Target, the late competence development protein ComFB from Marinitoga: MIIEKYHITNVMEHIVEEITNEMFAMPNIDMCICDRCRADVIALALNHLHPKYVVTEKGRLYSELQNYTFQTRAEVLTEVLKAMEKVKEHPSHPKEESIYRNEENIDLDELEKHFENISNNKKNK

Starting design, a 72-residue minibinder: SMTKKERKQALLDLVSTEAQIAQAKEQISRLEAMGNANPDVLEFFKQWLKDLQAKFEAIMDALEKDTAERNQ

In silico complex, binder last:
């Protein structure tokens, strides 16, 4: 919303989008990464957070985003994680249409060795 | 016993779970260092870590059982 040179913006939209994009970039994320699922996560998380409106000039938000503490970002992450679990279980598209992060560069033999070592160390305790 | 596809998926689930455990531990460490973290948020991450660790162990146990069955 704009009044003269002043922009009225909910900064939570930017924080939620930033954190959602970070989570969707995680390696081997166990959910669909399509644009619809990402949008559903953002919307669901926003619906569980109180909006934070700020007044800026000409749509610049960088200084306002720097004012938000780690505590606020942690609260957003909790709602993003809850939203991701719900969307993972019930995507808005058929599950067969899901798009997962590329697994082509995964060396299964190396993974087998890695987790076998962890298992052996547990038994030796 | 597990199929080849099931074993592959279990290994990939372990990689994802391991990454999430690291993230949960980082959030807990940073929140505790603040000294004034919202206790509900901190408790959420502590519970998330506990659930992830339980998931990790359950998948590890399934893989160990499958390995034992293959070796007789």
């Amino acid at each position: 919303m704009i009044i003269e040179k002043y922009h009225i913006t909910n900064v939570m939209e930017h924080i939620v989008e930033e954190i959602t994009n970070e989570m969707f970039a995680m390696p081997n994320i166990d959910m669909c990464i399509c644009d619809r699922c990402r949008a559903d996560v953002i919307a669901l998380a926003l619906n569980h957070l109180h909006p934070k409106y700020v007044v800026t000039e000409k749509g610049r938000l960088y200084s306002e985003l720097q004012n938000y503490t780690f505590q606020t970002r942690a609260e957003v992450l909790t709602e993003v994680l809850k939203a991701m679990e719900k969307v993972k279980e019930h995507p808005s598209h058929p599950k067969e249409e899901s798009i997962y992060r590329n697994e082509e560069n995964i060396d299964l033999d190396e993974l087998e060795k890695h987790f076998e070592n962890i298992s052996n160390n547990k038994k030796n305790k | 016993s597990m199929t080849k596809k099931e074993r592959k998926q279990a290994l990939l689930d372990l990689v994802s779970t391991e990454a999430q455990i690291a993230q949960a531990k980082e959030q807990i460490s940073r929140l505790e260092a603040m000294g004034n973290a919202n206790p509900d948020v901190l408790e959420f991450f502590k519970q998330w870590l506990k659930d992830l660790q339980a998931k990790f162990e359950a998948i590890m146990d399934a893989l160990e059982k499958d390995t034992a069955e293959r070796n007789q």

The binder laid two helices across a mostly helical site. One patch of the target included Phe70, Ala74, Leu77, Thr78 and Leu81, and another included Leu111, His114, Phe115 and Ile118, with loops around Asn28 and Ile106 alongside. All structures and binding outcomes here were computed, not measured. Each round changed the best design so far, called the parent.

## Round 1: p.Val41Arg/p.Met60Phe

Once p.Val41Arg/p.Met60Phe was introduced, the predicted interaction weakened. On the binder's second helix, Arg41 formed a salt bridge with target Glu75 but lost valine's contact with Ala74. Phe60 kept methionine's partners, Phe115, Ile118 and Ser119, and added Lys122. Either side chain may have fitted poorly, but the pair could not be separated.

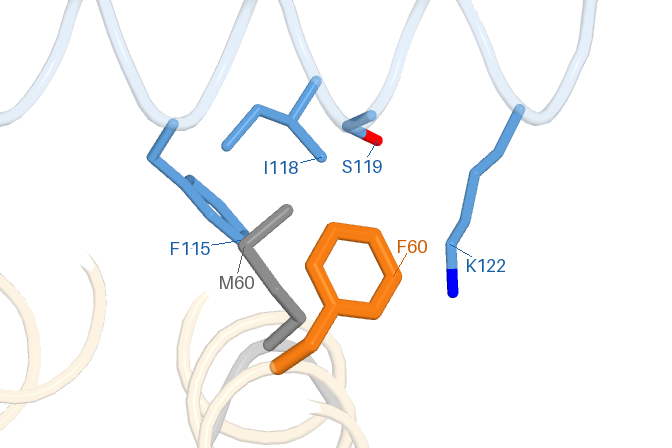
Binder p.Met60Phe by target Phe115, Ile118, Ser119 and Lys122, with the old side chain gray, the new one orange and target residues blue. Here and below, any dashes link polar atoms that lie close in one sampled model; a bond that most other predictions lack is treated as absent in the text.

## Round 2: p.Leu11Trp

In models of the complex, p.Leu11Trp bound less favorably than the parent. Leu11, on the first helix, lay against target Leu111 and Glu112. Tryptophan kept both and reached Phe115, so lost contacts were not the explanation. The large ring may have been an awkward fit.

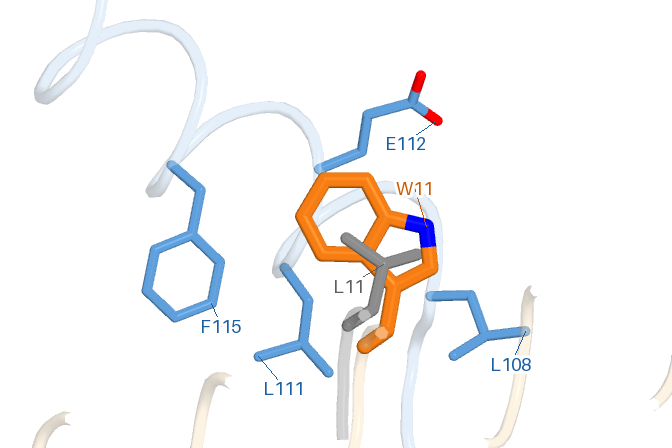
Binder p.Leu11Trp among target Leu108, Leu111, Glu112 and Phe115.

## Round 3: p.Ser16Met

Of the parent and p.Ser16Met, neither was predicted to be the better binder. Ser16, on the first helix, hydrogen-bonded to the backbone of target Asn28. Methionine gave up that bond and rested against Met26 and Asn28, apparently an even trade. The parent stayed.

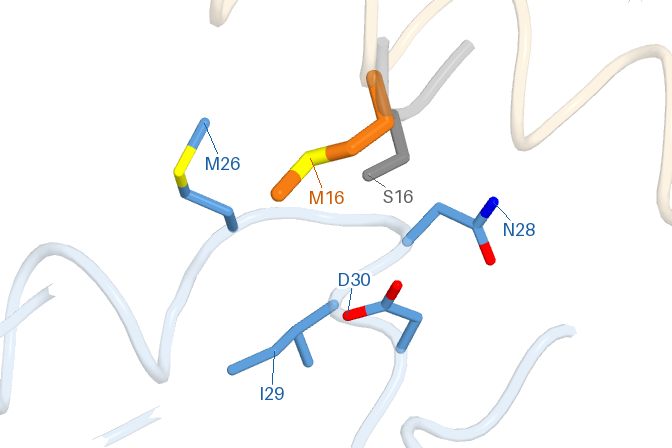
Binder p.Ser16Met near target Met26 and Asn28.

## Round 4: p.Phe56Tyr

Next to the parent, p.Phe56Tyr was predicted to bind about equally well and was not kept. Phe56, on the second helix, touched target Phe115 and Ile118, whereas tyrosine only grazed Ile118. Binder Leu11 and Leu63 now met Phe115, which may have compensated, although those shifts also appeared with unrelated changes.

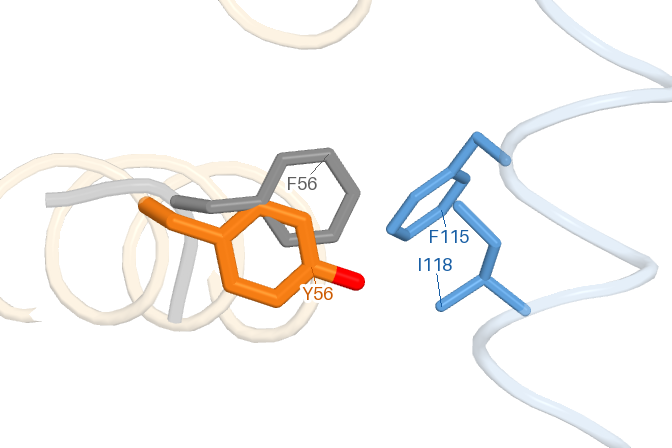
Binder p.Phe56Tyr beside target Phe115 and Ile118.

## Round 5: p.Leu31His

The binder was changed by p.Leu31His, and predicted binding was impaired. Both side chains, late in the first helix, sat against target Phe70. Histidine is more polar than leucine and probably made a poorer partner for that hydrophobic ring.

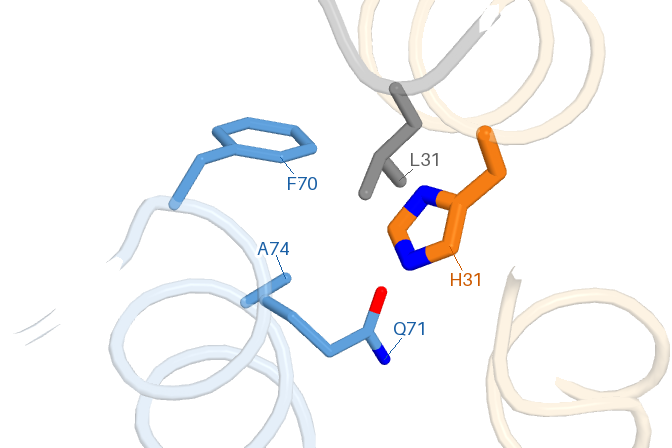
Binder p.Leu31His near target Phe70, Gln71 and Ala74.

## Round 6: p.Met34Thr

Under p.Met34Thr, predicted affinity held about steady, and the parent stayed. Met34, in the loop between the binder's helices, touched target Phe70 and Gln71. The shorter threonine made no lasting contact, and the backbone hydrogen bond from binder Asn38 to Gln71 also disappeared. These contacts seemed to contribute little.

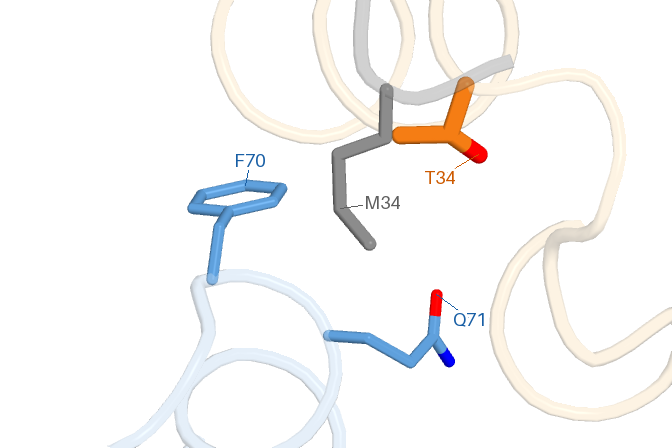
Binder p.Met34Thr near target Phe70 and Gln71.

## Round 7: p.Leu31Met/p.Met60Gln

Once p.Leu31Met/p.Met60Gln was introduced, the modelled interaction weakened sharply. Met31 retained target Phe70 and added Ala74. Gln60, however, only brushed Phe115, Ile118, Ser119 and Lys122. Replacing methionine's close hydrophobic packing with a polar amide was the likelier cause, though neither change was tested alone.

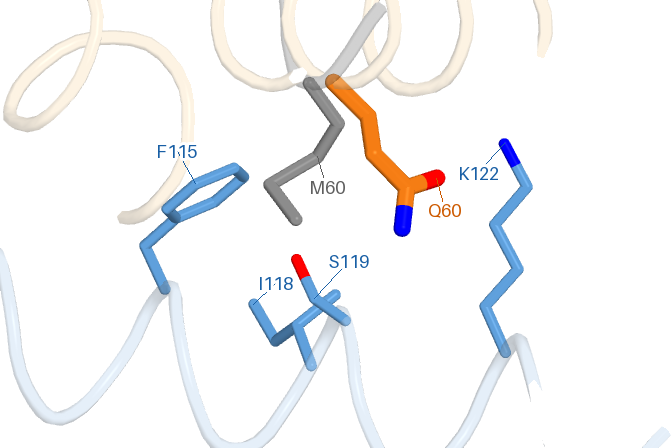
Binder p.Met60Gln facing target Phe115, Ile118, Ser119 and Lys122.

## Round 8: p.Glu18Trp

In models of the complex, p.Glu18Trp bound much less favorably than the parent. Glu18, on the first helix, hydrogen-bonded to target His114. Tryptophan lost that bond and leaned on Ile118 instead. The polar pairing probably mattered, and the added bulk may have hurt too.

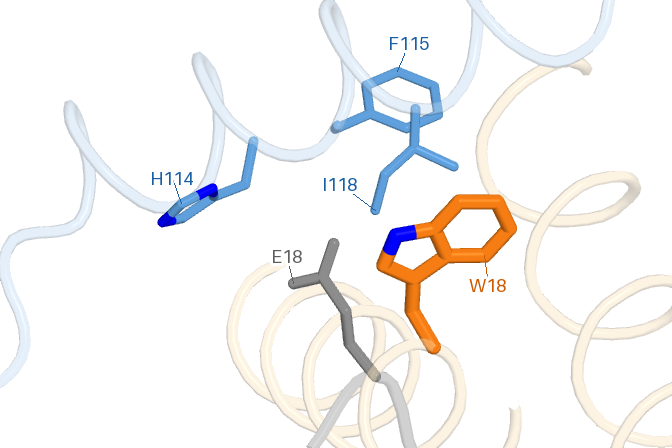
Binder p.Glu18Trp with target His114, Phe115 and Ile118.

## Round 9: p.Gln27Ile

Of the parent and p.Gln27Ile, the better predicted binder was the variant, which became the new parent. Gln27, on the first helix, lay against target Phe70 and Leu77 without hydrogen-bonding to the target. Isoleucine touched only Phe70, but it took an amide off a hydrophobic surface. Matching the chemistry seemed to count for more than reach.

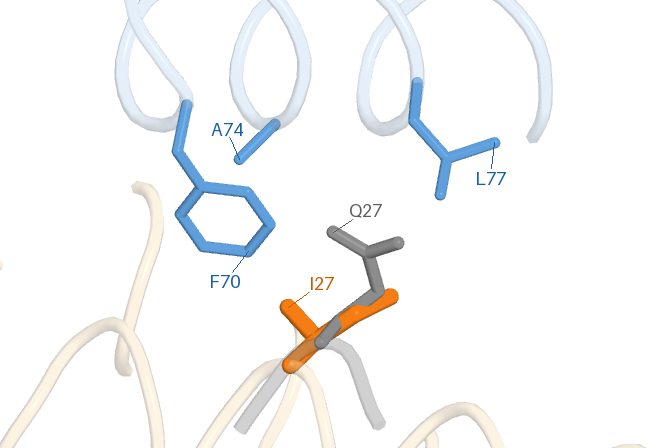
Binder p.Gln27Ile near target Phe70, Ala74 and Leu77.

## Round 10: p.Leu12Gln/p.Ser16Met

Next to the new parent, p.Leu12Gln/p.Ser16Met was predicted to bind about as well, so it was not carried forward. On the first helix, Gln12 kept leucine's contact with target Ile106 but lost Leu111. Met16 spread over Met26, Pro27 and Asn28, where serine had touched only Asn28. The changes may have offset each other, or both may have mattered little.

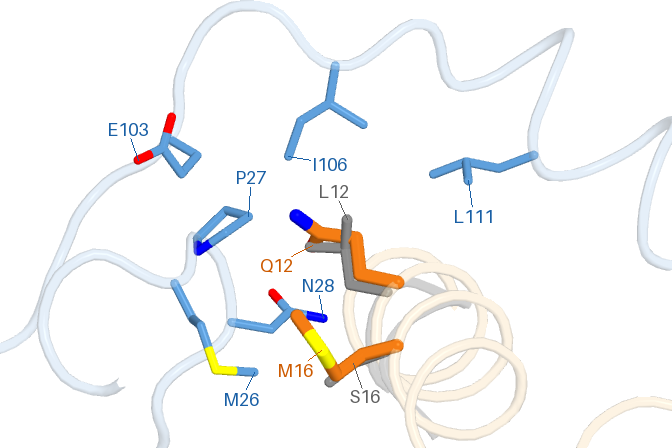
Binder p.Leu12Gln/p.Ser16Met with target Met26, Pro27, Asn28, Ile106 and Leu111.

## Round 11: p.Met60Arg

The binder was changed by p.Met60Arg, and what followed was weaker predicted binding. Arginine kept target Ile118, lost Phe115 and Ser119, and brought its positive charge close to Lys122. Poorer packing and repulsion were both plausible causes. Together with rounds 1 and 7, this suggested a preference for methionine's flexible, uncharged, hydrophobic chain.

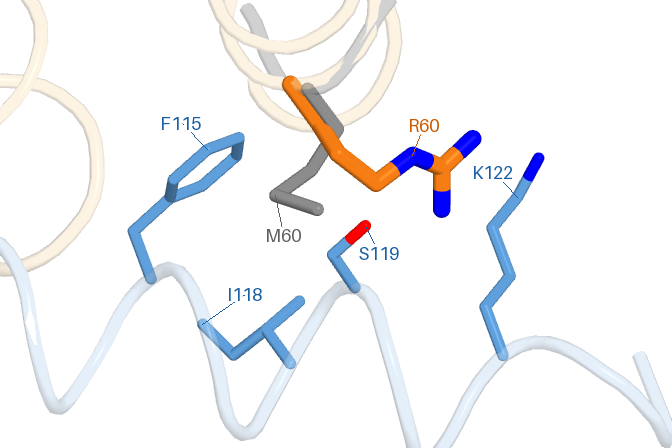
Binder p.Met60Arg by target Phe115, Ile118, Ser119 and Lys122.

## Round 12: p.Lys8Ser/p.Phe44Gln

Under p.Lys8Ser/p.Phe44Gln, predicted affinity went down steeply. Ser8, on the first helix, still touched target Leu108 as lysine had. Phe44, on the second helix, had covered Thr78, Leu81 and Lys82. Glutamine kept Thr78 and hydrogen-bonded to Lys82 but left Leu81. Losing the ring looked costly, although the change at position 8 may have contributed.

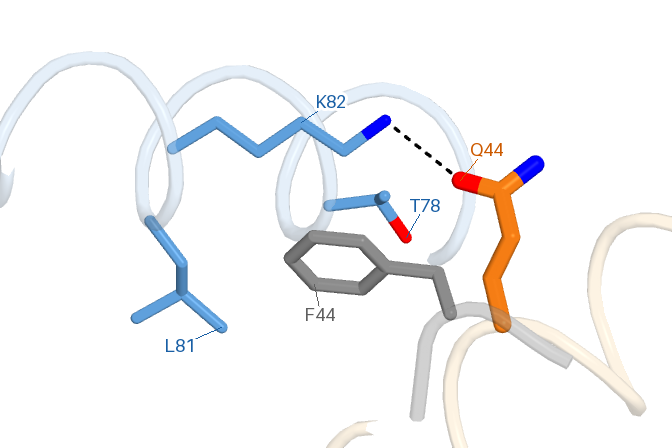
Binder p.Phe44Gln facing target Thr78, Leu81 and Lys82.

## Round 13: p.Leu12Ile/p.Trp48Arg

Once p.Leu12Ile/p.Trp48Arg was introduced, the predicted interaction strengthened, and both changes entered the parent. Ile12 kept target Ile106 and traded Leu111 for Pro27 and Glu103. Arg48, on the second helix, lay against Leu81 as tryptophan had. Binder Val15 and Gln20 also picked up Leu111 and Met26, respectively. Isoleucine's branched shape may have suited the target loops, but neither change could be credited alone.

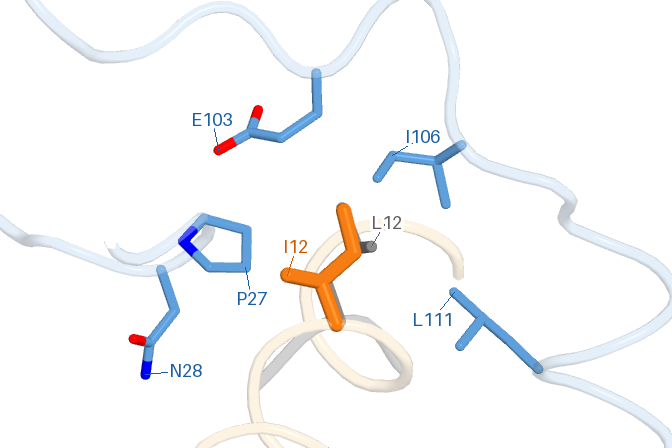
Binder p.Leu12Ile among target Pro27, Asn28, Glu103, Ile106 and Leu111.

## Round 14: p.Gly35Lys

In models of the complex, p.Gly35Lys bound more favorably than the parent and replaced it. Neither glycine nor lysine at this loop position made a persistent contact with the target, so the contacts did not explain the gain. An effect on loop conformation or overall charge was possible.

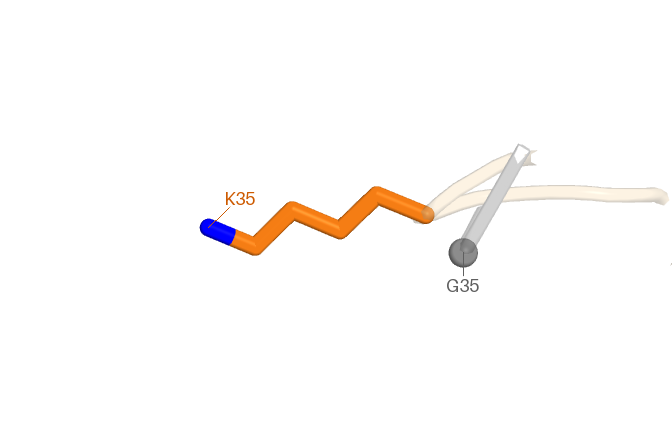
Binder p.Gly35Lys, with no target residue close enough to be drawn.

## Round 15: p.Phe44Trp

Of the parent and p.Phe44Trp, the better predicted binder was the parent. Tryptophan met the same target residues as phenylalanine: Thr78, Leu81 and Lys82. Elsewhere, binder Lys8 lost its hydrogen bond to the Glu103 backbone, Ile12 left Pro27 and Gln20 left Met26. The larger ring may have disturbed how the binder sat.

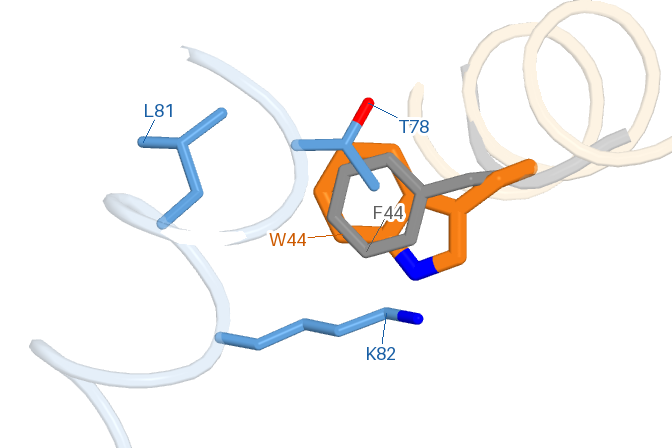
Binder p.Phe44Trp against target Thr78, Leu81 and Lys82.

## Round 16: p.Asn38Asp/p.Phe44Leu

Next to the parent, p.Asn38Asp/p.Phe44Leu was predicted to bind far worse. Asp38 touched target Thr78 in place of Asn38's backbone hydrogen bond to Gln71, while Leu44 held none of phenylalanine's contacts. The whole binder shifted, pulling Ile12 away from Pro27 and Ile106. Either change could have been responsible, but the result fitted a need for phenylalanine's size and shape at position 44.

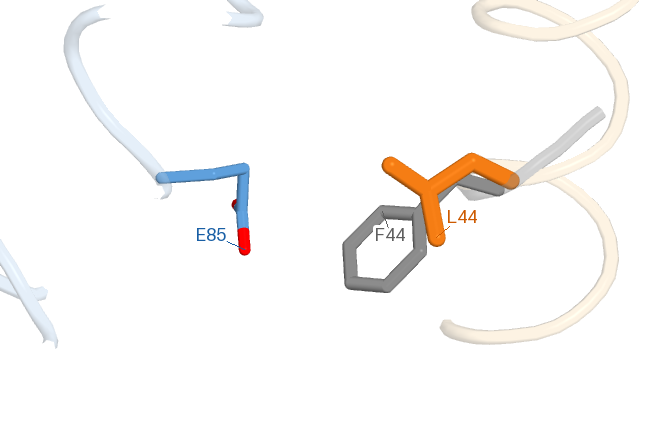
Binder p.Phe44Leu near target Glu85, with the old binder overlaid on the new pose.

## The final design

The best design came from round 14 and carried p.Leu12Ile/p.Gln27Ile/p.Gly35Lys/p.Trp48Arg. It was predicted to bind far better than the start, with a confidently modelled interface.

Final sequence: SMTKKERKQALIDLVSTEAQIAQAKEIISRLEAMKNANPDVLEFFKQRLKDLQAKFEAIMDALEKDTAERNQ

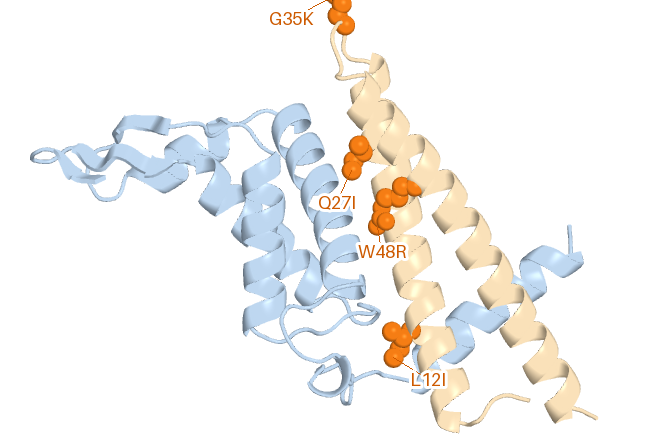
The whole final complex, with the target pale blue, the binder pale orange and the side chains that differ from the start as orange spheres.

## What this target wants

The predictions favored hydrophobic side chains of the right size on both patches. On one, binder Ile27 and Leu31 met target Phe70, and Phe44 covered Thr78, Leu81 and Lys82. On the other, binder Leu11 met Leu111 and Phe115, and Met60 met Phe115 and Ile118. Among polar contacts, binder Glu18 paired with target His114 looked the most worth keeping. Binder Arg7 and Glu64 formed salt bridges with Glu112 and Lys122, but were never varied.

The models also favored Lys35, and Ile12 together with Arg48, for less clear reasons. Positions 16, 34 and 56 tolerated the replacements tried. They argued against tryptophan at 11, 18 or 44, histidine at 31, and a positive charge at 60 beside target Lys122. Every design that replaced Phe44 or Met60 was predicted to bind worse, so both are best left in place.